The target is an SRPBCC family protein from Gammaproteobacteria.

Target sequence: MPSKQPTTERSRRHFEREQRIRAAPAAVFPLLCPVREYDWIPEWECRLVYTKSGIAESGCIFQTDREADDGIDTWVISRHEPNRAIAFVRVNKLRVMLYEIELEPLGEDASRLTWRQTVTALDERGDRHVDALREEDFAQTVAKLEALLNDYLG

Starting minibinder sequence: DPVLRFFPEPSPEGERAAPVLEAMVAARGDPEAEAGFAASVSDEELEGLLAYMRRVLVQRGLRPTPPVRFAKRVLRRLARLFRRARR

Co-folded model of the target and the binder:
């Protein structure tokens, strides 16, 4: 008699977009930090929960609250490679988001940033949320951040 | 001035930042005075003030209040002034 196996087939989406930033990786990378984002993202709000250095580092924990996302997100910096990459695990009740930003130099005074986001639902409400995510919304967010970074750095 | 009340001097960093912050507030709202402030303050003083202001902001709660929103606008303006002065 076959047992009913639980399914782990939760909704999951992958998004990727590139930016061109008019500064070398060493000038851009420090700005990818919950502390430094106060400098260049007007709507930025966070609560720093843990960091040994006082800034972004591997294992750094912070929280954000966006009413549109139905709750508080907790973020953990899971990868921190100066001037090359930073990655986050971002969690709330609905989903887990794996968020990665990689930097490549474009000559001496510019960088290509690649933003990758993988979102996995945690339950049926999360399935509806993740299924509703649109690639064009991710692209718009990345383009907005590109403009803000270039405006700050320019 | 609400900026001065929001950023108190509870630490060695705050004590070093206080005279720089007071000078910035005195110049705020007048482009010529702001340019003079930016030209006269050292890189070390500006960076210390910015680091202090960021540290205070990340210790607040997640709910923006009018003083927090105002402090964020001041920080962003100061950060841009620092970058322009150092081109």
């Amino acid at each position: 008699m076959p047992s009913k196996q639980p399914t782990t087939e939760r909704s999951r989406r992958h998004f990727e977009r590139e930016q061109r930033i008019r500064a070398a990786p060493a000038a851009v990378f420090p700005l990818l930090c919950p502390v430094r984002e106060y400098d260049w993202i007007p709507e930025w709000e966070c609560r720093l929960v843990y960091t040994k250095s006082g800034i972004a580092e591997s294992g750094c924990i912070f929280q954000t609250d966006r009413e549109a996302d139905d709750g508080i997100d907790t973020w953990v910096i899971s990868r921190h490679e100066p001037n090359r990459a930073i990655a986050f695990v971002r969690v709330n009740k609905l989903r887990v988001m794996l968020y990665e930003i990689e930097l490549e130099p474009l000559g001496e005074d510019a960088s290509r940033l690649t933003w990758r986001q993988t979102v996995t639902a945690l339950d049926e409400r999360g399935d509806r949320h993740v299924d509703a995510l649109r690639e064009e919304d991710f692209a718009q967010t990345v383009a907005k951040l590109e403009a803000l970074l270039n405006d700050y750095l320019g | 001035d609400p900026v001065l009340r929001f950023f108190p001097e509870p630490s060695p960093e705050g004590e070093r930042a206080a005279p720089v912050l007071e000078a910035m507030v005195a110049a705020r709202g007048d482009p010529e005075a702001e340019a003079g402030f930016a030209a006269s303050v050292s890189d070390e003083e500006l960076e210390g003030l910015l680091a202090y202001m960021r540290r205070v902001l990340v210790q607040r709660g997640l709910r923006p209040t009018p003083p927090v929103r105002f402090a964020k606008r001041v920080l962003r303006r100061l950060a841009r002034l620092f970058r322009r002065a150092r081109r």

All structures and binding outcomes described here are computed, not measured.

The first mutant changes A to L at position 38, in helix 3 of the binder, where alanine makes no lasting target contact. It is predicted to bind far worse than its parent, the starting design. No reliable bound structure emerges. Target contacts do not explain this, though leucine may crowd the binder's own fold.

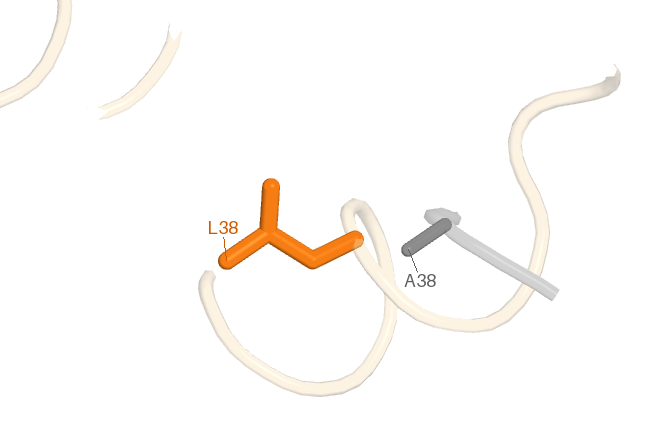
A to L at position 38, overlaid on the parent's pose, with the old side chain gray, the new one orange and no target residue (blue in the close-ups) near enough to draw. The close-ups each come from a single predicted structure, whose polar contacts are dashed; only those that persist from model to model count as bonds in the text.

The next mutant combines R to Q at position 60, L to E at position 62 and K to V at position 72. R60 has no steady contact, while L62, in the same loop, rests against target C46, R47, Q63, T64, D65 and I72. K72, in helix 5, touches target Y38, forms a salt bridge with E45 and hydrogen-bonds to the backbone of P42 and W44. The combination is computed to be highly unfavorable. Its pose is uncertain, and losing either the leucine's packing or the lysine's bonds could be responsible.

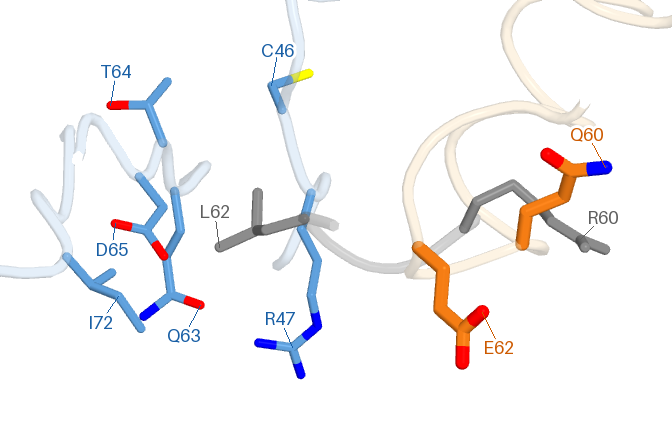
L to E at position 62 and R to Q at position 60, overlaid on the parent's pose near target C46, R47 and T64.

Another mutant joins R to N at position 54, L to N at position 62 and A to V at position 79. R54, in helix 4, lies against target V35 and R36 and pairs with D39, which binder A79 also touches. L62 covers the patch around target C46. Predicted binding is far worse, with no dependable pose. Lost charge pairing and hydrophobic packing are plausible causes, but cannot be separated.

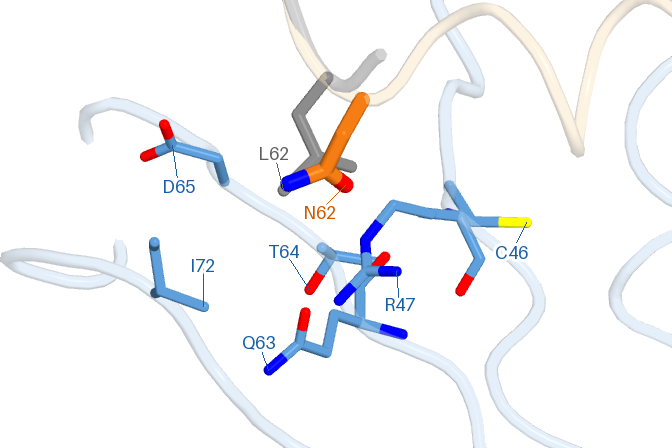
L to N at position 62, near target C46, R47 and T64.

L to F at position 75 replaces a helix 5 leucine that leans on target Y38. This substitution is computed to be very unfavorable, and the binder cannot be placed with confidence. The rigid ring may be too bulky for the space beside the tyrosine.

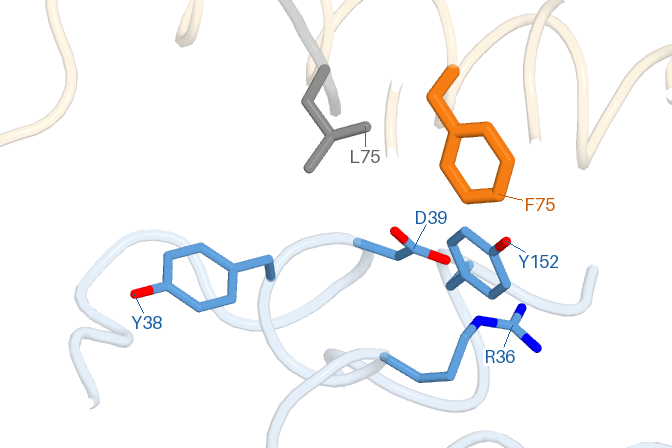
L to F at position 75, overlaid on the parent's pose beside target R36, Y38, D39 and Y152.

R to L at position 54 alters the arginine that pairs with target D39 while sitting close to the positive R36. The mutant is predicted to bind much worse and has no convincing pose. The salt bridge probably outweighs any repulsion between the arginines.

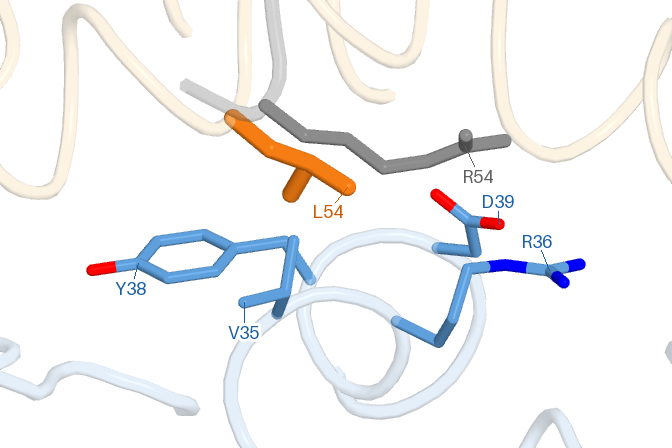
R to L at position 54, overlaid on the parent's pose beside target V35, R36, Y38 and D39.

M to Y at position 24 changes a helix 2 residue with no persistent target contact. The substitution is computed to be favorable, and this mutant becomes the parent. Y24 also stays off the target, and binder L62 loses its contact with target Q63. These contacts do not explain the gain, which might arise within the binder's fold.

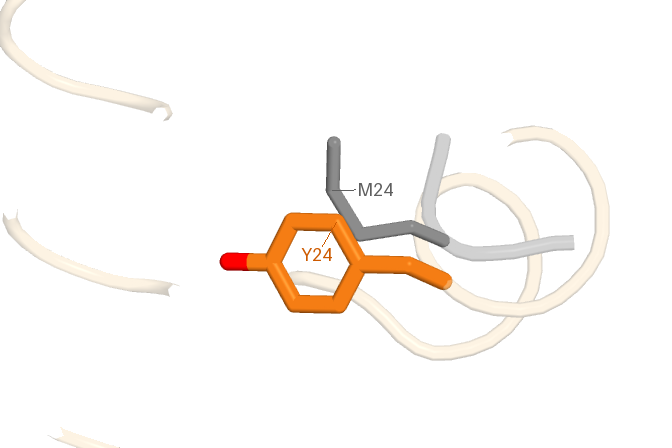
M to Y at position 24, with no target residue near enough to draw.

K to T at position 72 replaces the lysine that, in this parent, engages target Y38, E45 and the W44 backbone. Binding is predicted to be far worse, and the pose becomes unreliable. Threonine, like the earlier valine, is short and uncharged, so it probably cannot maintain those bonds.

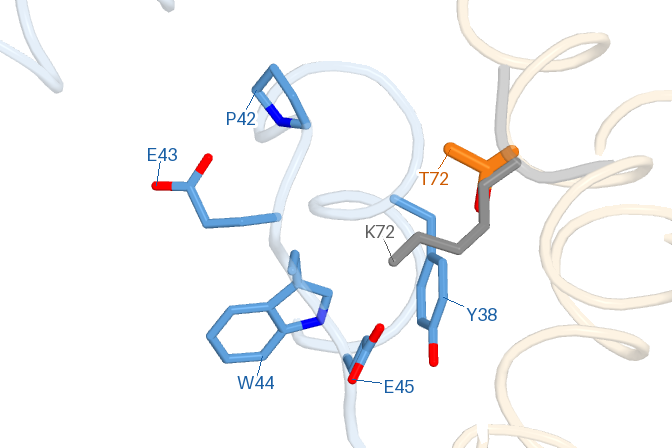
K to T at position 72, overlaid on the parent's pose near target Y38, W44 and E45.

In helix 4, L to M at position 57 changes another neighbor of target Y38. The computed effect is strongly unfavorable. Methionine still touches Y38, but the binder shifts, and its L62, L75 and R76 lose their packing against target T64, Y38 and D39, respectively. Leucine's branched shape may help seat the whole interface.

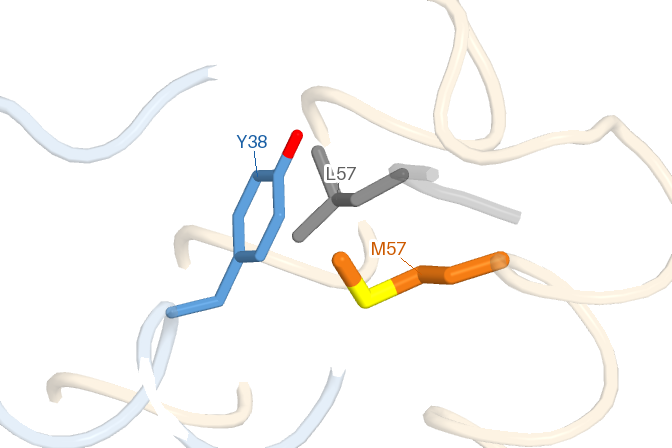
L to M at position 57, beside target Y38.

V to R at position 68 replaces a helix 5 valine that has no steady target partner. The mutant is predicted to bind better and becomes the parent, retaining Y24. R68 hydrogen-bonds to target Y38 and lies against E45, forming a salt bridge. Its length and charge apparently let it engage groups beyond valine's reach.

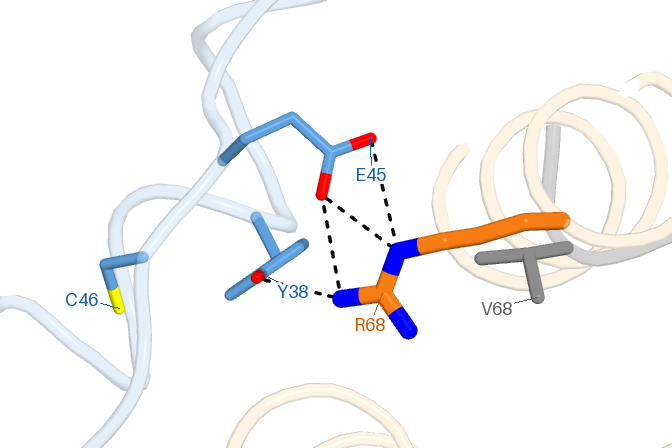
V to R at position 68, with target Y38, E45 and C46.

Farther along helix 5, R to Y at position 83 changes a residue that rests on target Y152 and L153 and hydrogen-bonds to their backbone. This is computed to be highly unfavorable, leaving no trustworthy pose. Those target residues end a helix, where exposed carbonyl oxygens may suit arginine better than a bulky phenol.

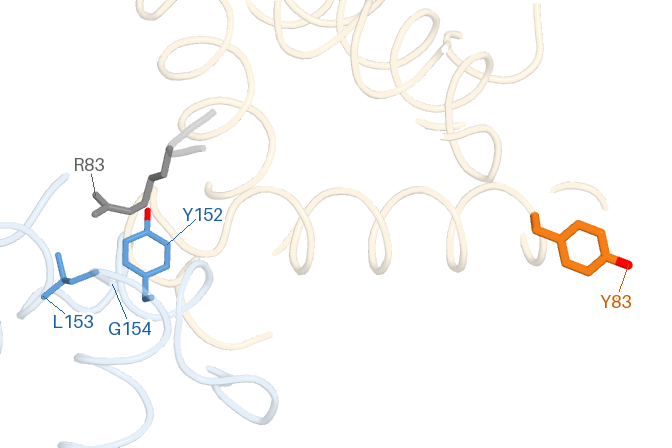
R to Y at position 83, overlaid on the parent's pose near target Y152, L153 and G154.

The next mutant carries R to E at position 77, F to V at position 82 and R to H at position 83. Of these helix 5 residues, only R83 consistently contacts the target, at Y152 and L153. Predicted binding is better, and all three substitutions pass into the parent. H83 touches both target residues and keeps the backbone bond to L153, while E77 and V82 make no steady contact. Binder R84 takes over from R80 in bonding to the target D151 backbone. This end of the helix may fit better, but no single substitution can be credited.

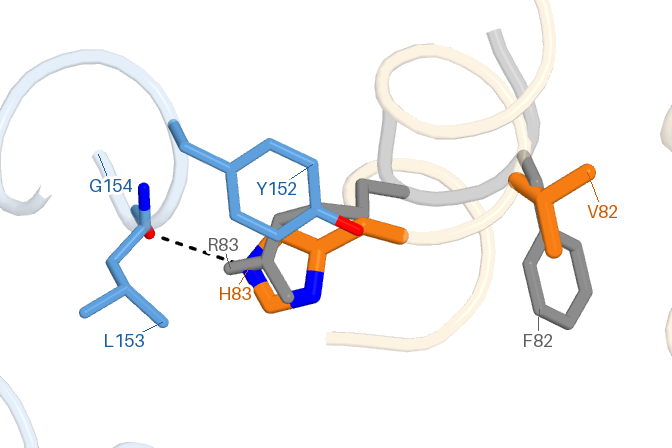
R to H at position 83 and F to V at position 82, with target Y152, L153 and G154.

R to M at position 68 replaces the arginine bonded to target Y38 and E45. This mutant is predicted to bind far worse. Methionine finds no stable partner, although binder L62 gains contact with target D65, and binder A79 with target Y152. Length without charge or hydrogen-bond donors seems insufficient here.

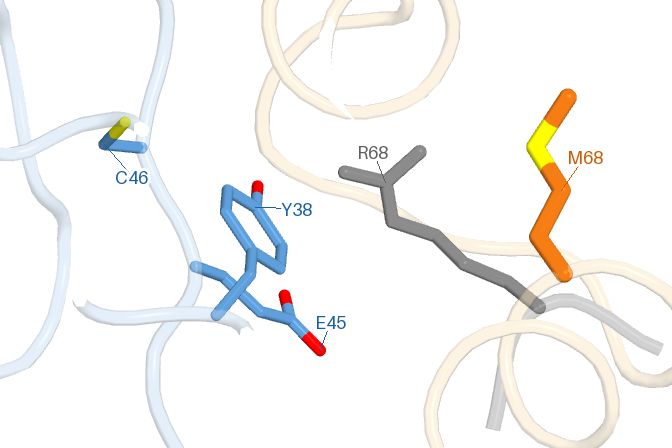
R to M at position 68, with target Y38, E45 and C46.

Another mutant combines A to R at position 23, R to S at position 68 and H to R at position 83. A23 has no steady contact, R68 engages target Y38 and E45, and H83 meets target Y152 and L153. Together the substitutions are computed to be very unfavorable. Neither R23 nor S68 holds the target, while R83 recovers its earlier contacts. Binder V58 and R84 lose hydrogen bonds to the backbone of target L48 and D151, and binder A79 leaves target D39. Given the methionine result, losing R68 probably contributes.

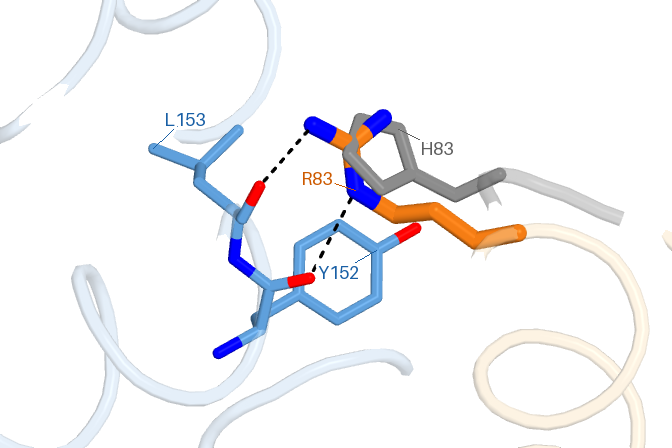
H to R at position 83, beside target Y152 and L153.

H to Q at position 83 changes only the histidine lying against target Y152 and L153. Much worse binding is predicted. Glutamine makes no lasting contact, and the same hydrogen bonds from binder V58 and R84 disappear. Since glutamine and tyrosine can both donate hydrogen bonds, this site probably also depends on the shape of histidine or arginine, or their ability to carry positive charge.

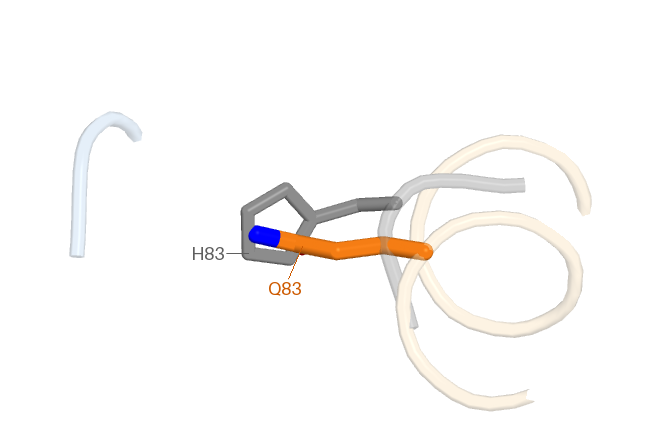
H to Q at position 83, with the parent overlaid on the mutant's pose and no target residue near enough to draw.

L to K at position 62, A to I at position 79 and R to L at position 80 come together next. In the parent, these positions respectively touch target C46, R47 and T64, rest on D39, and form a salt bridge with D151. The set is computed to be strongly unfavorable. K62 only grazes target E45, I79 meets target D39 and Y152, and L80 has no steady partner. Binder H83 also loses target L153, and binder R76 no longer rests on target D39. The lost loop packing and salt bridge may both matter.

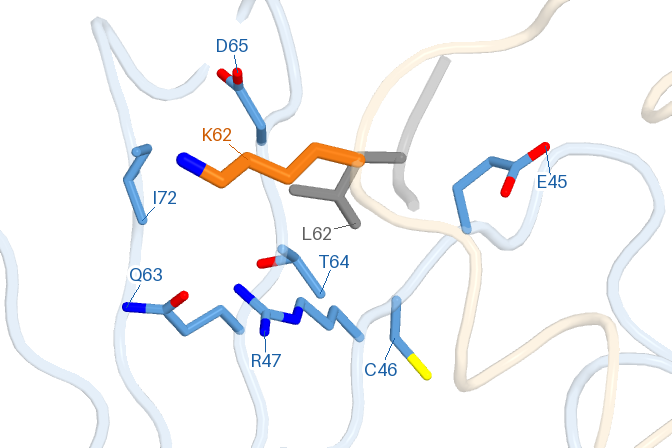
L to K at position 62, near target E45, C46, R47 and T64.

R to Q at position 76 replaces a helix 5 arginine that lies across target D39 and P42 and bonds to the P42 backbone. The mutant is predicted to bind worse. Glutamine keeps the contact with target D39 and bonds to the Y38 backbone instead, perhaps only partly compensating for the charge lost beside an acidic residue.

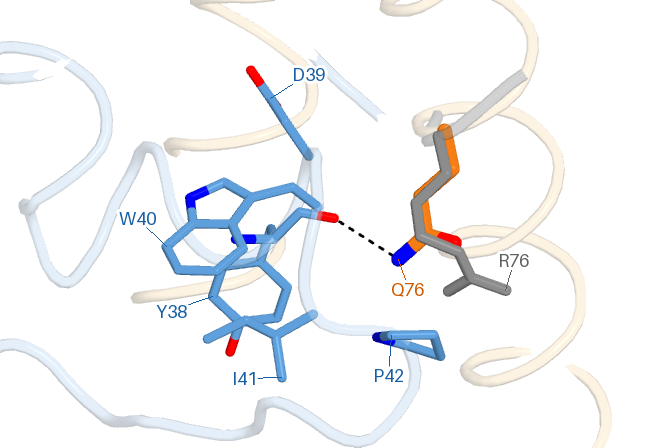
R to Q at position 76, near target Y38, D39 and P42.

The best design carries Y24, R68, E77, V82 and H83. It is predicted to bind far better than the starting design, with a confidently modelled interface.

Final sequence: DPVLRFFPEPSPEGERAAPVLEAYVAARGDPEAEAGFAASVSDEELEGLLAYMRRVLVQRGLRPTPPRRFAKRVLRELARLVHRARR

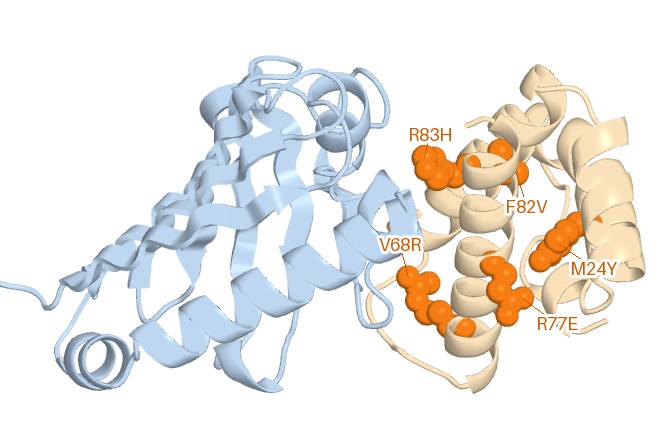
The final complex, with the target pale blue, the binder pale orange and side chains that differ from the start as orange spheres.

Against this target, the predictions favor aliphatic packing surrounded by positive side chains. Binder L57, V58 and L75 gather around target Y38, and binder L62 covers target C46, R47 and T64. Long basic residues meet the acidic groups: binder R54 pairs with target D39, R68 and K72 with target E45, and R80 with target D151. Binder R76 bonds to the backbone of target P42, while binder H83, R84 and R87 engage the backbone at the target's C-terminal end. Away from the interface, tyrosine is favored at position 24.

The predictions disfavor the neutral replacements tried at binder positions 54, 68, 72 and 76, and tyrosine or glutamine at 83. Polar residues at 62 also fare poorly, though they appear only alongside other substitutions. Even hydrophobic swaps call for care, since methionine at 57, phenylalanine at 75 and leucine at 38 each sharply weaken predicted binding.